Side-chain changes in a minibinder against a Shewanella sulfurtransferase

The surface that the binder covered on this Shewanella sulfurtransferase ran from a largely hydrophobic N-terminal helix and the loop after it, across a polar patch of serine, histidine and arginine, to a helix near the C-terminus. The binder was a miniprotein of 63 residues with three helices. All structures and binding effects described here were predicted by a model, and experiments might show something different.

Target sequence: MSILTKICQWLPFGKVPEMHAQGVYKRLQKNDVQIIDVRSKMEWDRSHIEGSINLPITSLSIDAIKQLELSPEITTVVICLSAHRSIPGVRKLKQFGFTDVYQLEGGMLSWWKLSLPTSK

Starting binder sequence: YISEKEVMAAIYRFFMAYDKVYYRWYQRIGSARMSEETKRRADREVGQTPELRAAMRIVLADA

The two are predicted to dock like this:
């Protein structure tokens, strides 16, 4: 397998389903969404959405998903800083059997711009 | 086999380029959402970054 082929599966090419930050917040308030933050642990520790699960994109695997006991049927939103790392994150979760997966449009940058709640 | 370290380095450079450019655009816009026109401008800037150019050199050298 060429380096090009391996790189392409992780690249932020094409589009994946997206959810706007206000929509994600409404679902979070209803406990109707599972949020996976694929930023580094350092980024997550500094500021994150309360209740989000940190699973860095470099550590995203089927074994990691199983250890976290994540439900593939729950609406899932994948978050990164700028909505580029989350593109392969969405694709990987769909590959792992998740059926209702989105990324956060604009990532944490959008969330912060709206001054939506965060934790440390 | 392709070196896992080389693959991850190239992927990291793509993400760095996008994050760097998009962070700057989000600081400039008055909205939480980029228009499609703004995204096109940001993506052109990503294509001109040293990080993306270095990553493309790695990819093309393998081809």
């Amino acid at each position: 397998m060429s380096i090009l082929t391996k790189i392409c599966q992780w690249l932020p090419f094409g589009k994946v389903p997206e959810m706007h930050a206000q929509g994600v917040y409404k679902r979070l308030q209803k406990n109707d969404v599972q949020i996976i933050d694929v930023r580094s642990k350092m980024e997550w520790d500094r500021s994150h959405i309360e209740g989000s699960i940190n699973l860095p994109i470099t550590s995203l695997s089927i074994d990691a998903i199983k250890q976290l006991e994540l439900s593939p049927e729950i609406t899932t939103v994948v978050i990164c800083l700028s909505a580029h790392r989350s593109i392969p994150g969405v694709r990987k979760l769909k590959q792992f059997g998740f059926t209702d997966v989105y990324q956060l449009e604009g990532g944490m940058l959008s969330w912060w711009k709206l001054s939506l709640p965060t934790s440390k | 086999y392709i070196s896992e370290k080389e693959v991850m380095a190239a992927i990291y450079r793509f993400f760095m380029a996008y994050d760097k450019v998009y962070y700057r655009w989000y600081q400039r816009i008055g909205s939480a959402r980029m228009s499609e026109e703004t995204k096109r401008r940001a993506d052109r800037e990503v294509g001109q970054t040293p990080e993306l150019r270095a990553a493309m050199r790695i990819v093309l050298a393998d081809a």

The binder's first helix supplied much of the starting interface. Its early residues lay against the target's Ile3, Trp10 and Leu11, its middle crossed Pro12 and the polar patch of Ser82, His84 and Arg85, and its end reached Leu109. The following loop and second helix met the target's Lys113, Glu105 and Lys15, while the third helix returned to the N-terminal region. Each mutant was made from, and compared with, the best design so far, called the reference. At first this was the starting binder.

The first mutant had phenylalanine in place of Tyr26, a first-helix residue that rested on the target's Gly106, Leu109 and Ser110 and made a backbone hydrogen bond to Lys113. Predicted binding was about the same, and the reference was kept. Phenylalanine preserved all these contacts. Since the two side chains differ only by a hydroxyl, that group appeared to add little here.

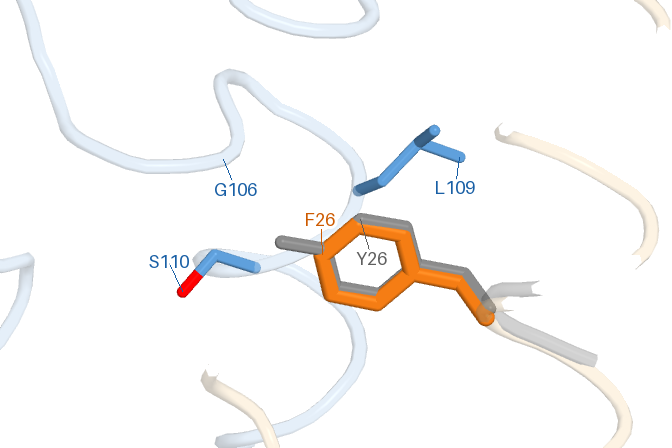
Phenylalanine (orange) in place of the binder's Tyr26 (gray), with the target's Gly106, Leu109 and Ser110 in blue. Only one of the repeated predictions is pictured each time, with dashes for its possible hydrogen bonds; a bond that most other predictions lack is treated as absent in the text.

Next came tyrosine in place of Ala32, in the loop after the first helix. The alanine touched the target's Lys113 and Leu114, and its backbone hydrogen-bonded to Ser110. This mutant underperformed in silico and was set aside. Tyrosine touched the same residues, but the hydrogen bond was gone. Contacts also shifted along the first helix, where Phe15 traded the target's His84 for Ile57 and Tyr22 lost the target's Ser82. The bulky ring may have kept the loop from settling closely and so nudged the whole binder.

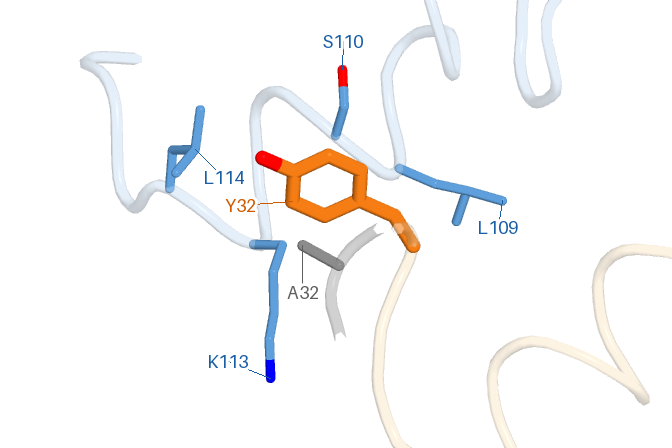
Tyrosine in place of Ala32 near the target's Leu109, Ser110, Lys113 and Leu114, with the old binder laid onto the new pose.

In the second helix, phenylalanine was put in place of Lys39, which only grazed the target's Glu105. Predicted binding was far weaker, and lysine stayed. The mutant could not be placed reliably on the target, so its contacts were unknown. So faint an original contact did not readily explain the drop, although a positive charge can attract a glutamate without close packing, and phenylalanine offers no such attraction.

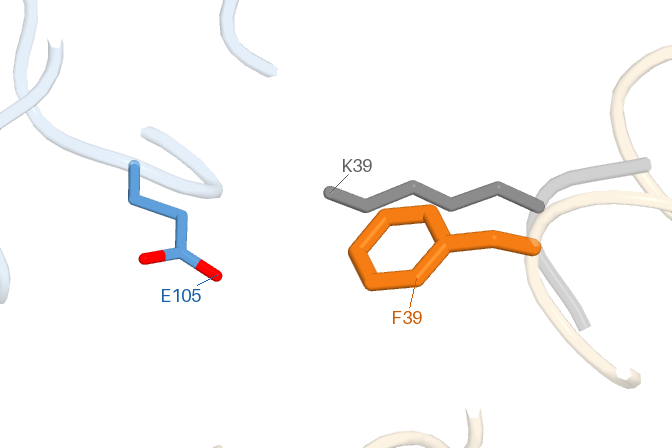
Phenylalanine in place of Lys39, overlaid on the reference pose near the target's Glu105.

Another mutant carried arginine in place of Tyr18, whose ring lay against the target's Pro12 and His84 from the middle of the first helix. It underperformed by a wide margin in silico and was dropped. No dependable bound structure emerged. Aromatic rings pack well against proline and histidine, and a flexible, charged arginine probably could not supply the same broad face.

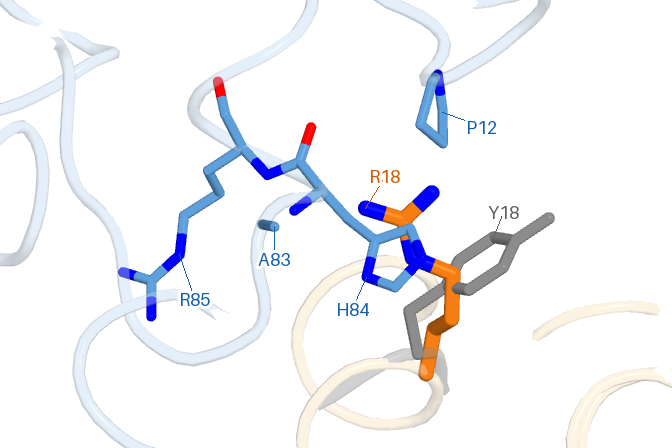
Arginine in place of Tyr18, overlaid on the reference pose with the target's Pro12, Ala83, His84 and Arg85.

One helical turn along, leucine was tried in place of Tyr22, which contacted the target's Ser82 and His84. The result was much weaker predicted binding, and the reference stood. The model could not settle on how this mutant docked. Leucine is hydrophobic but shorter and branched, which suggested that the site needed the reach or flatness of a ring, or perhaps the hydroxyl.

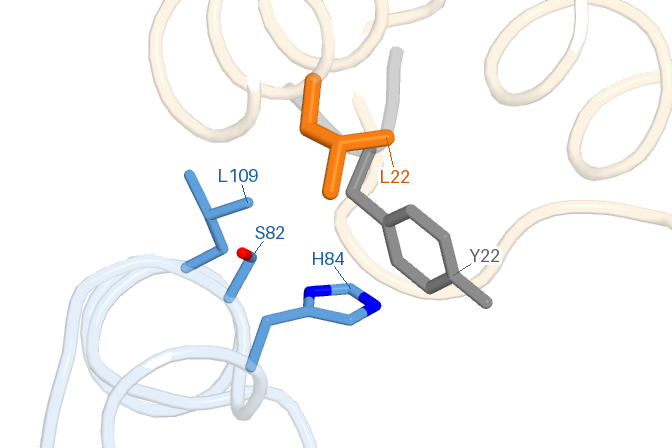
Leucine in place of Tyr22, with the target's Ser82, His84 and Leu109.

Leucine was also tested in place of Tyr26, the residue lying over the target's Gly106, Leu109 and Ser110. In silico, this mutant heavily underperformed the reference and was discarded. Its position on the target was uncertain. Read alongside the tolerated phenylalanine, the result implied that position 26 could spare its hydroxyl but depended on its aromatic ring, plausibly to cover the flat surface beside the glycine.

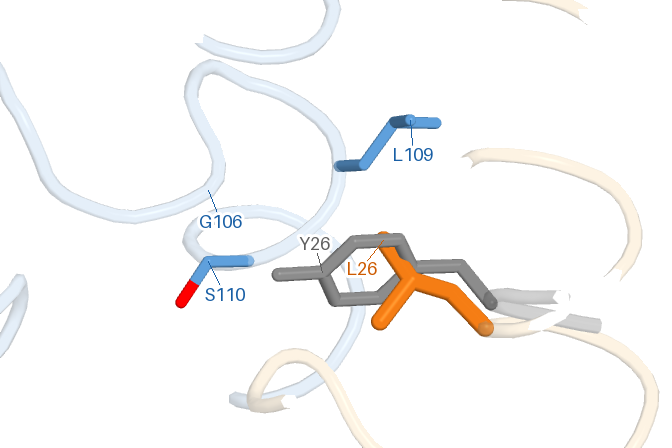
Leucine in place of Tyr26, overlaid on the reference pose with the target's Gly106, Leu109 and Ser110.

The next mutation put tyrosine in place of Phe15, a first-helix residue surrounded by the target's Pro12, His84, Arg85 and Pro88. Predicted binding was stronger, and this mutant became the reference. Tyr15 hydrogen-bonded to the backbone of the target's Trp10, kept Pro12, Arg85 and Pro88, and exchanged His84 for Ile57. Elsewhere, the binder's Glu4 formed a salt bridge with the target's Lys6, and its Met8 reached Trp10. The likely advantage was that the hydroxyl found a polar partner while the ring retained most of its packing.

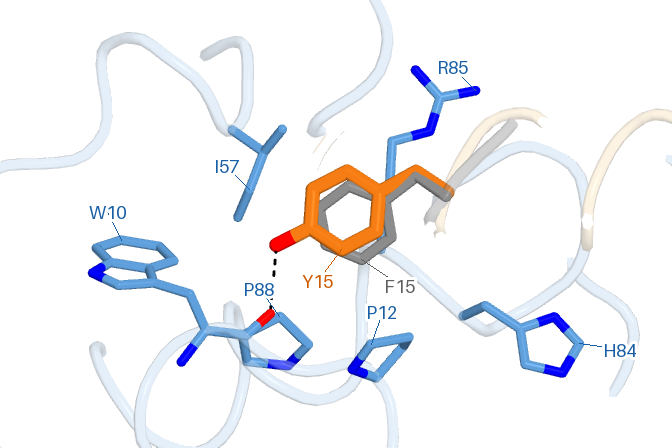
Tyrosine in place of Phe15, among the target's Trp10, Pro12, Ile57, His84, Arg85 and Pro88.

A double mutant combined aspartate in place of Ser3 with methionine in place of Tyr15. Ser3, in the binder's opening loop, had no consistent target contact, whereas Tyr15 made the hydrogen bond and packing just described. The pair greatly underperformed in silico, and neither mutation was kept. There was no trustworthy complex to inspect. Losing the ring and hydroxyl at position 15 seemed the likelier cause, but the aspartate's effect could not be separated from it.

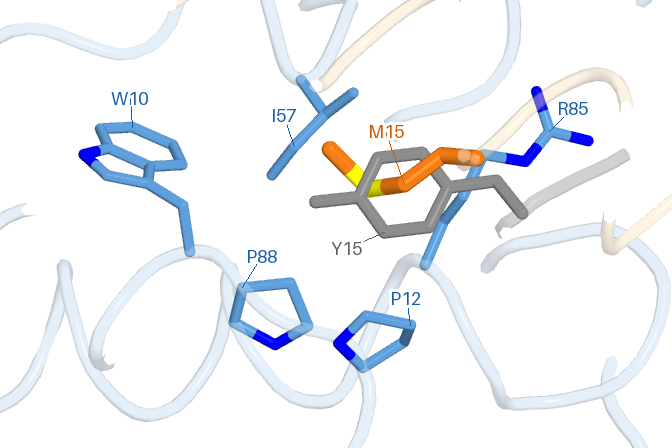
Methionine in place of Tyr15, with the target's Trp10, Pro12, Ile57, Arg85 and Pro88.

Histidine was then introduced in place of Tyr12, a first-helix residue that leaned on the target's Thr58 in the reference. Binding was predicted to be weaker, so tyrosine remained. His12 made no lasting contact with the target, and the neighbouring Tyr15 lost touch with the target's Ile57. The smaller, more polar ring probably fell short of this loop.

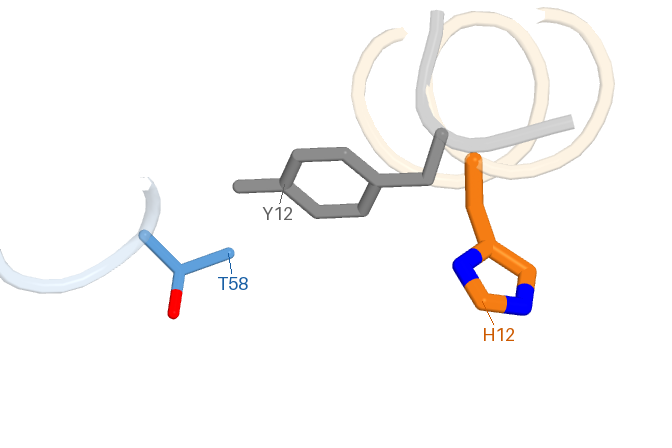
Histidine in place of Tyr12, beside the target's Thr58.

Glutamine in place of Ile29 was paired with isoleucine in place of Ala63. Ile29, in the loop after the first helix, hydrogen-bonded through its backbone to the target's Lys113, while the C-terminal Ala63 had no regular partner. The mutant performed on a par with the reference in silico and was not adopted. Gln29 kept the hydrogen bond, as might be expected of a bond made by the main chain, and Ile63 found no stable contact.

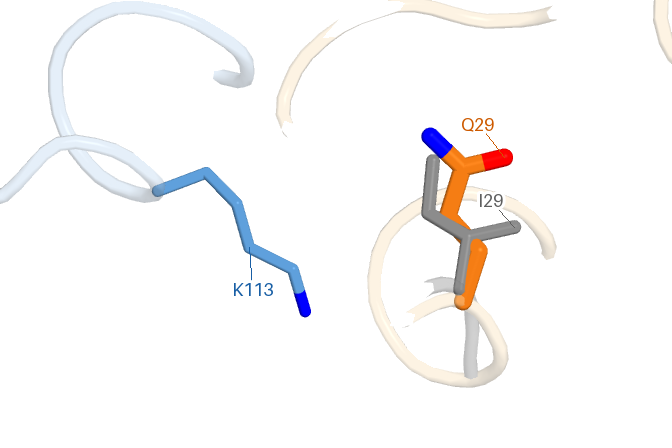
Glutamine in place of Ile29, near the target's Lys113.

Back in the first helix, isoleucine went in place of Phe14, which lay against the target's Leu11, Pro12 and Phe13. This mutant outperformed the reference in silico and replaced it. Ile14 itself touched only Pro12, but the binder's Ile11 now met the target's Leu11, and its Met56 met the target's Phe13. A smaller side chain may have let the surrounding residues close in on this hydrophobic loop, so a residue's own contacts were an incomplete guide to its value.

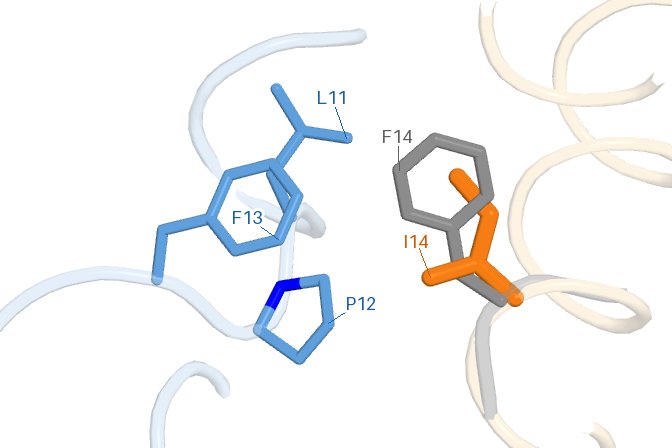
Isoleucine in place of Phe14, with the target's Leu11, Pro12 and Phe13.

The third helix then received phenylalanine in place of Leu52 and alanine in place of Asp62. Leu52 had no persistent target contact, and Asp62 by now only brushed the target's Ile3 and Ile7. Together they gave stronger predicted binding, and both passed into the reference. Phe52 packed against the target's Phe13, while Ala62 remained marginal. In the first helix, Tyr12 reached the target's Ile57 and Met16 its Arg85, although Asp19 came close to the target's like-charged Glu43. The aromatic pairing may have helped, as may removing a charge beside hydrophobic residues, but neither mutation was tested alone.

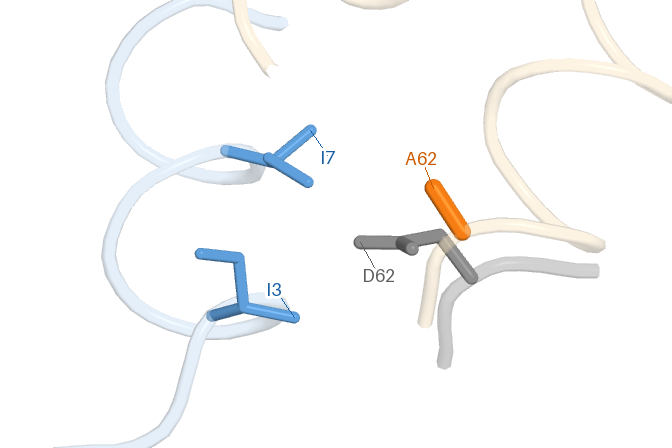
Alanine in place of Asp62, near the target's Ile3 and Ile7.

At the binder's C-terminus, methionine was tried in place of Ala63, which by then skimmed the target's Leu4. Predicted binding hardly changed, and alanine was retained. Met63 lay against the target's Leu4 and Ile7, but the binder's Val59 lost the target's Leu11. The gain and the loss may have cancelled.

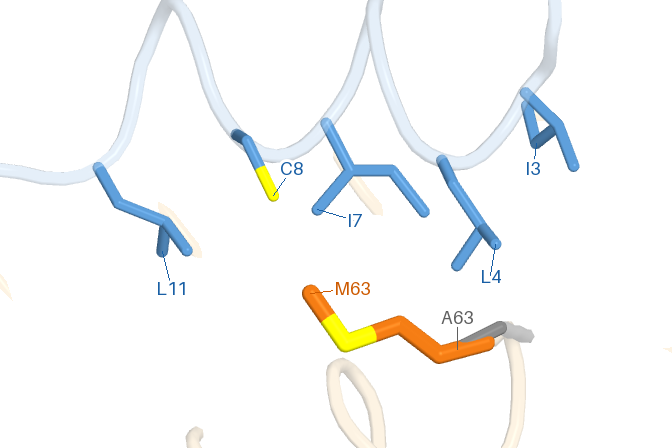
Methionine in place of Ala63, with the target's Ile3, Leu4, Ile7, Cys8 and Leu11.

The adjacent position took isoleucine in place of Ala62, which had only glancing contact with the target's Ile3 and Ile7. In silico, the mutant roughly matched the reference, which stayed as it was. Ile62 did pack against the target's Leu4, but extra hydrophobic contact at this edge of the interface seemed to be worth little.

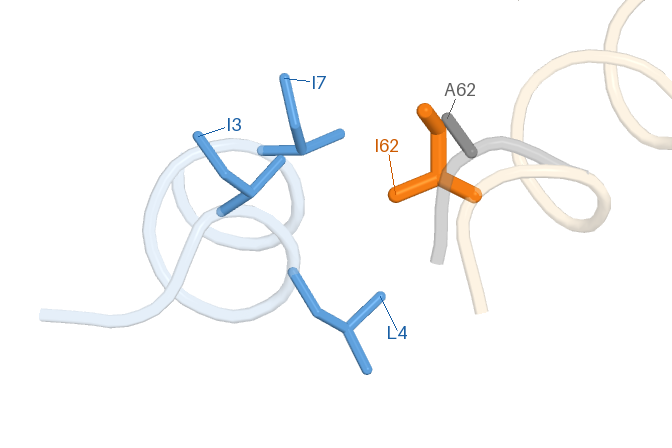
Isoleucine in place of Ala62, with the target's Ile3, Leu4 and Ile7.

A further mutant had serine in place of Met16, a first-helix residue resting against the target's Arg85. There was no appreciable change in predicted binding, and methionine was kept. Ser16 did not engage the target, and Tyr12 lost the target's Ile57, but Asp19 was no longer close to the target's Glu43. Either the lost packing mattered little, or reduced charge repulsion made up for it.

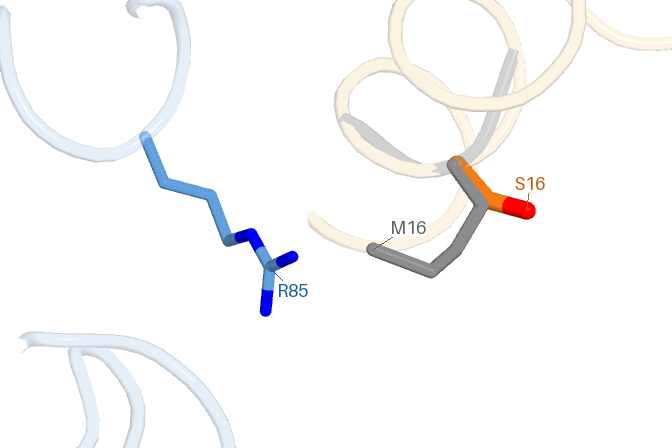
Serine in place of Met16, beside the target's Arg85.

Phenylalanine was tested in place of Tyr23, which contacted the target's Leu109 from late in the first helix. The mutant came out about level in silico and was not carried forward. Phe23 kept the Leu109 contact, and the binder's Tyr26 regained the target's Gly106. As at position 26, the hydroxyl appeared dispensable.

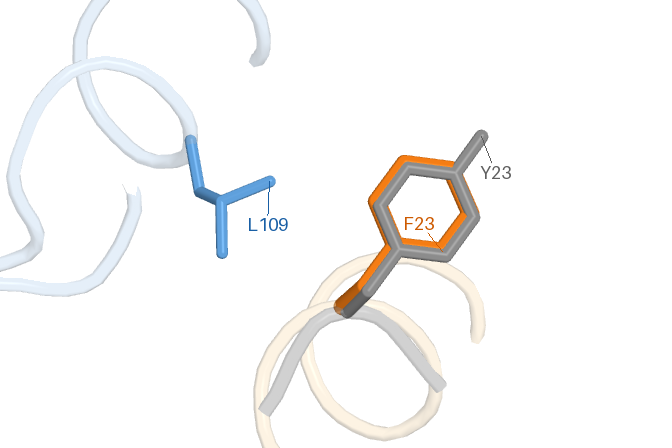
Phenylalanine in place of Tyr23, beside the target's Leu109.

The best design overall therefore carried tyrosine in place of Phe15, isoleucine in place of Phe14, phenylalanine in place of Leu52 and alanine in place of Asp62. It far outperformed the starting binder in silico, and its interface was predicted with confidence.

Final binder sequence: YISEKEVMAAIYRIYMAYDKVYYRWYQRIGSARMSEETKRRADREVGQTPEFRAAMRIVLAAA

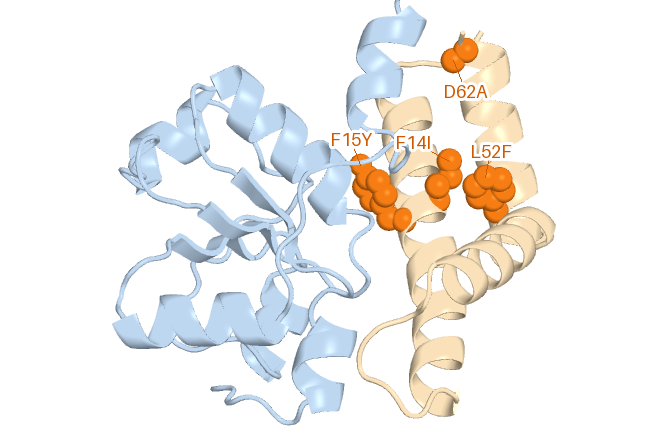
The whole final complex, with the target in pale blue, the binder in pale orange and the side chains that differ from the start as orange spheres.

Against this target, the predictions favored a first helix with an aromatic face. That meant tyrosine at binder position 15 to reach the backbone of the target's Trp10, tyrosines at 18 and 22 around its His84, tyrosine at 12 near its Thr58, and tyrosine or phenylalanine at 23 and 26 over its Leu109. Beside the target's Leu11 to Phe13 loop, they favored isoleucine over phenylalanine at 14, and phenylalanine at 52 when accompanied by alanine at 62. The best model also held salt bridges from the binder's Asp19 to the target's Arg85, from Glu36 to its Lys15, and from Arg33 and Lys39 to its Glu105, although of these only Lys39 was varied.

The predictions disfavored giving up the rings at 18, 22 and 26, and probably at 15, as well as histidine at 12, a bulky ring at 32 and phenylalanine for the lysine at 39. They were largely indifferent to the side chains tried at 16 and 29, and to larger hydrophobic residues at 62 and 63.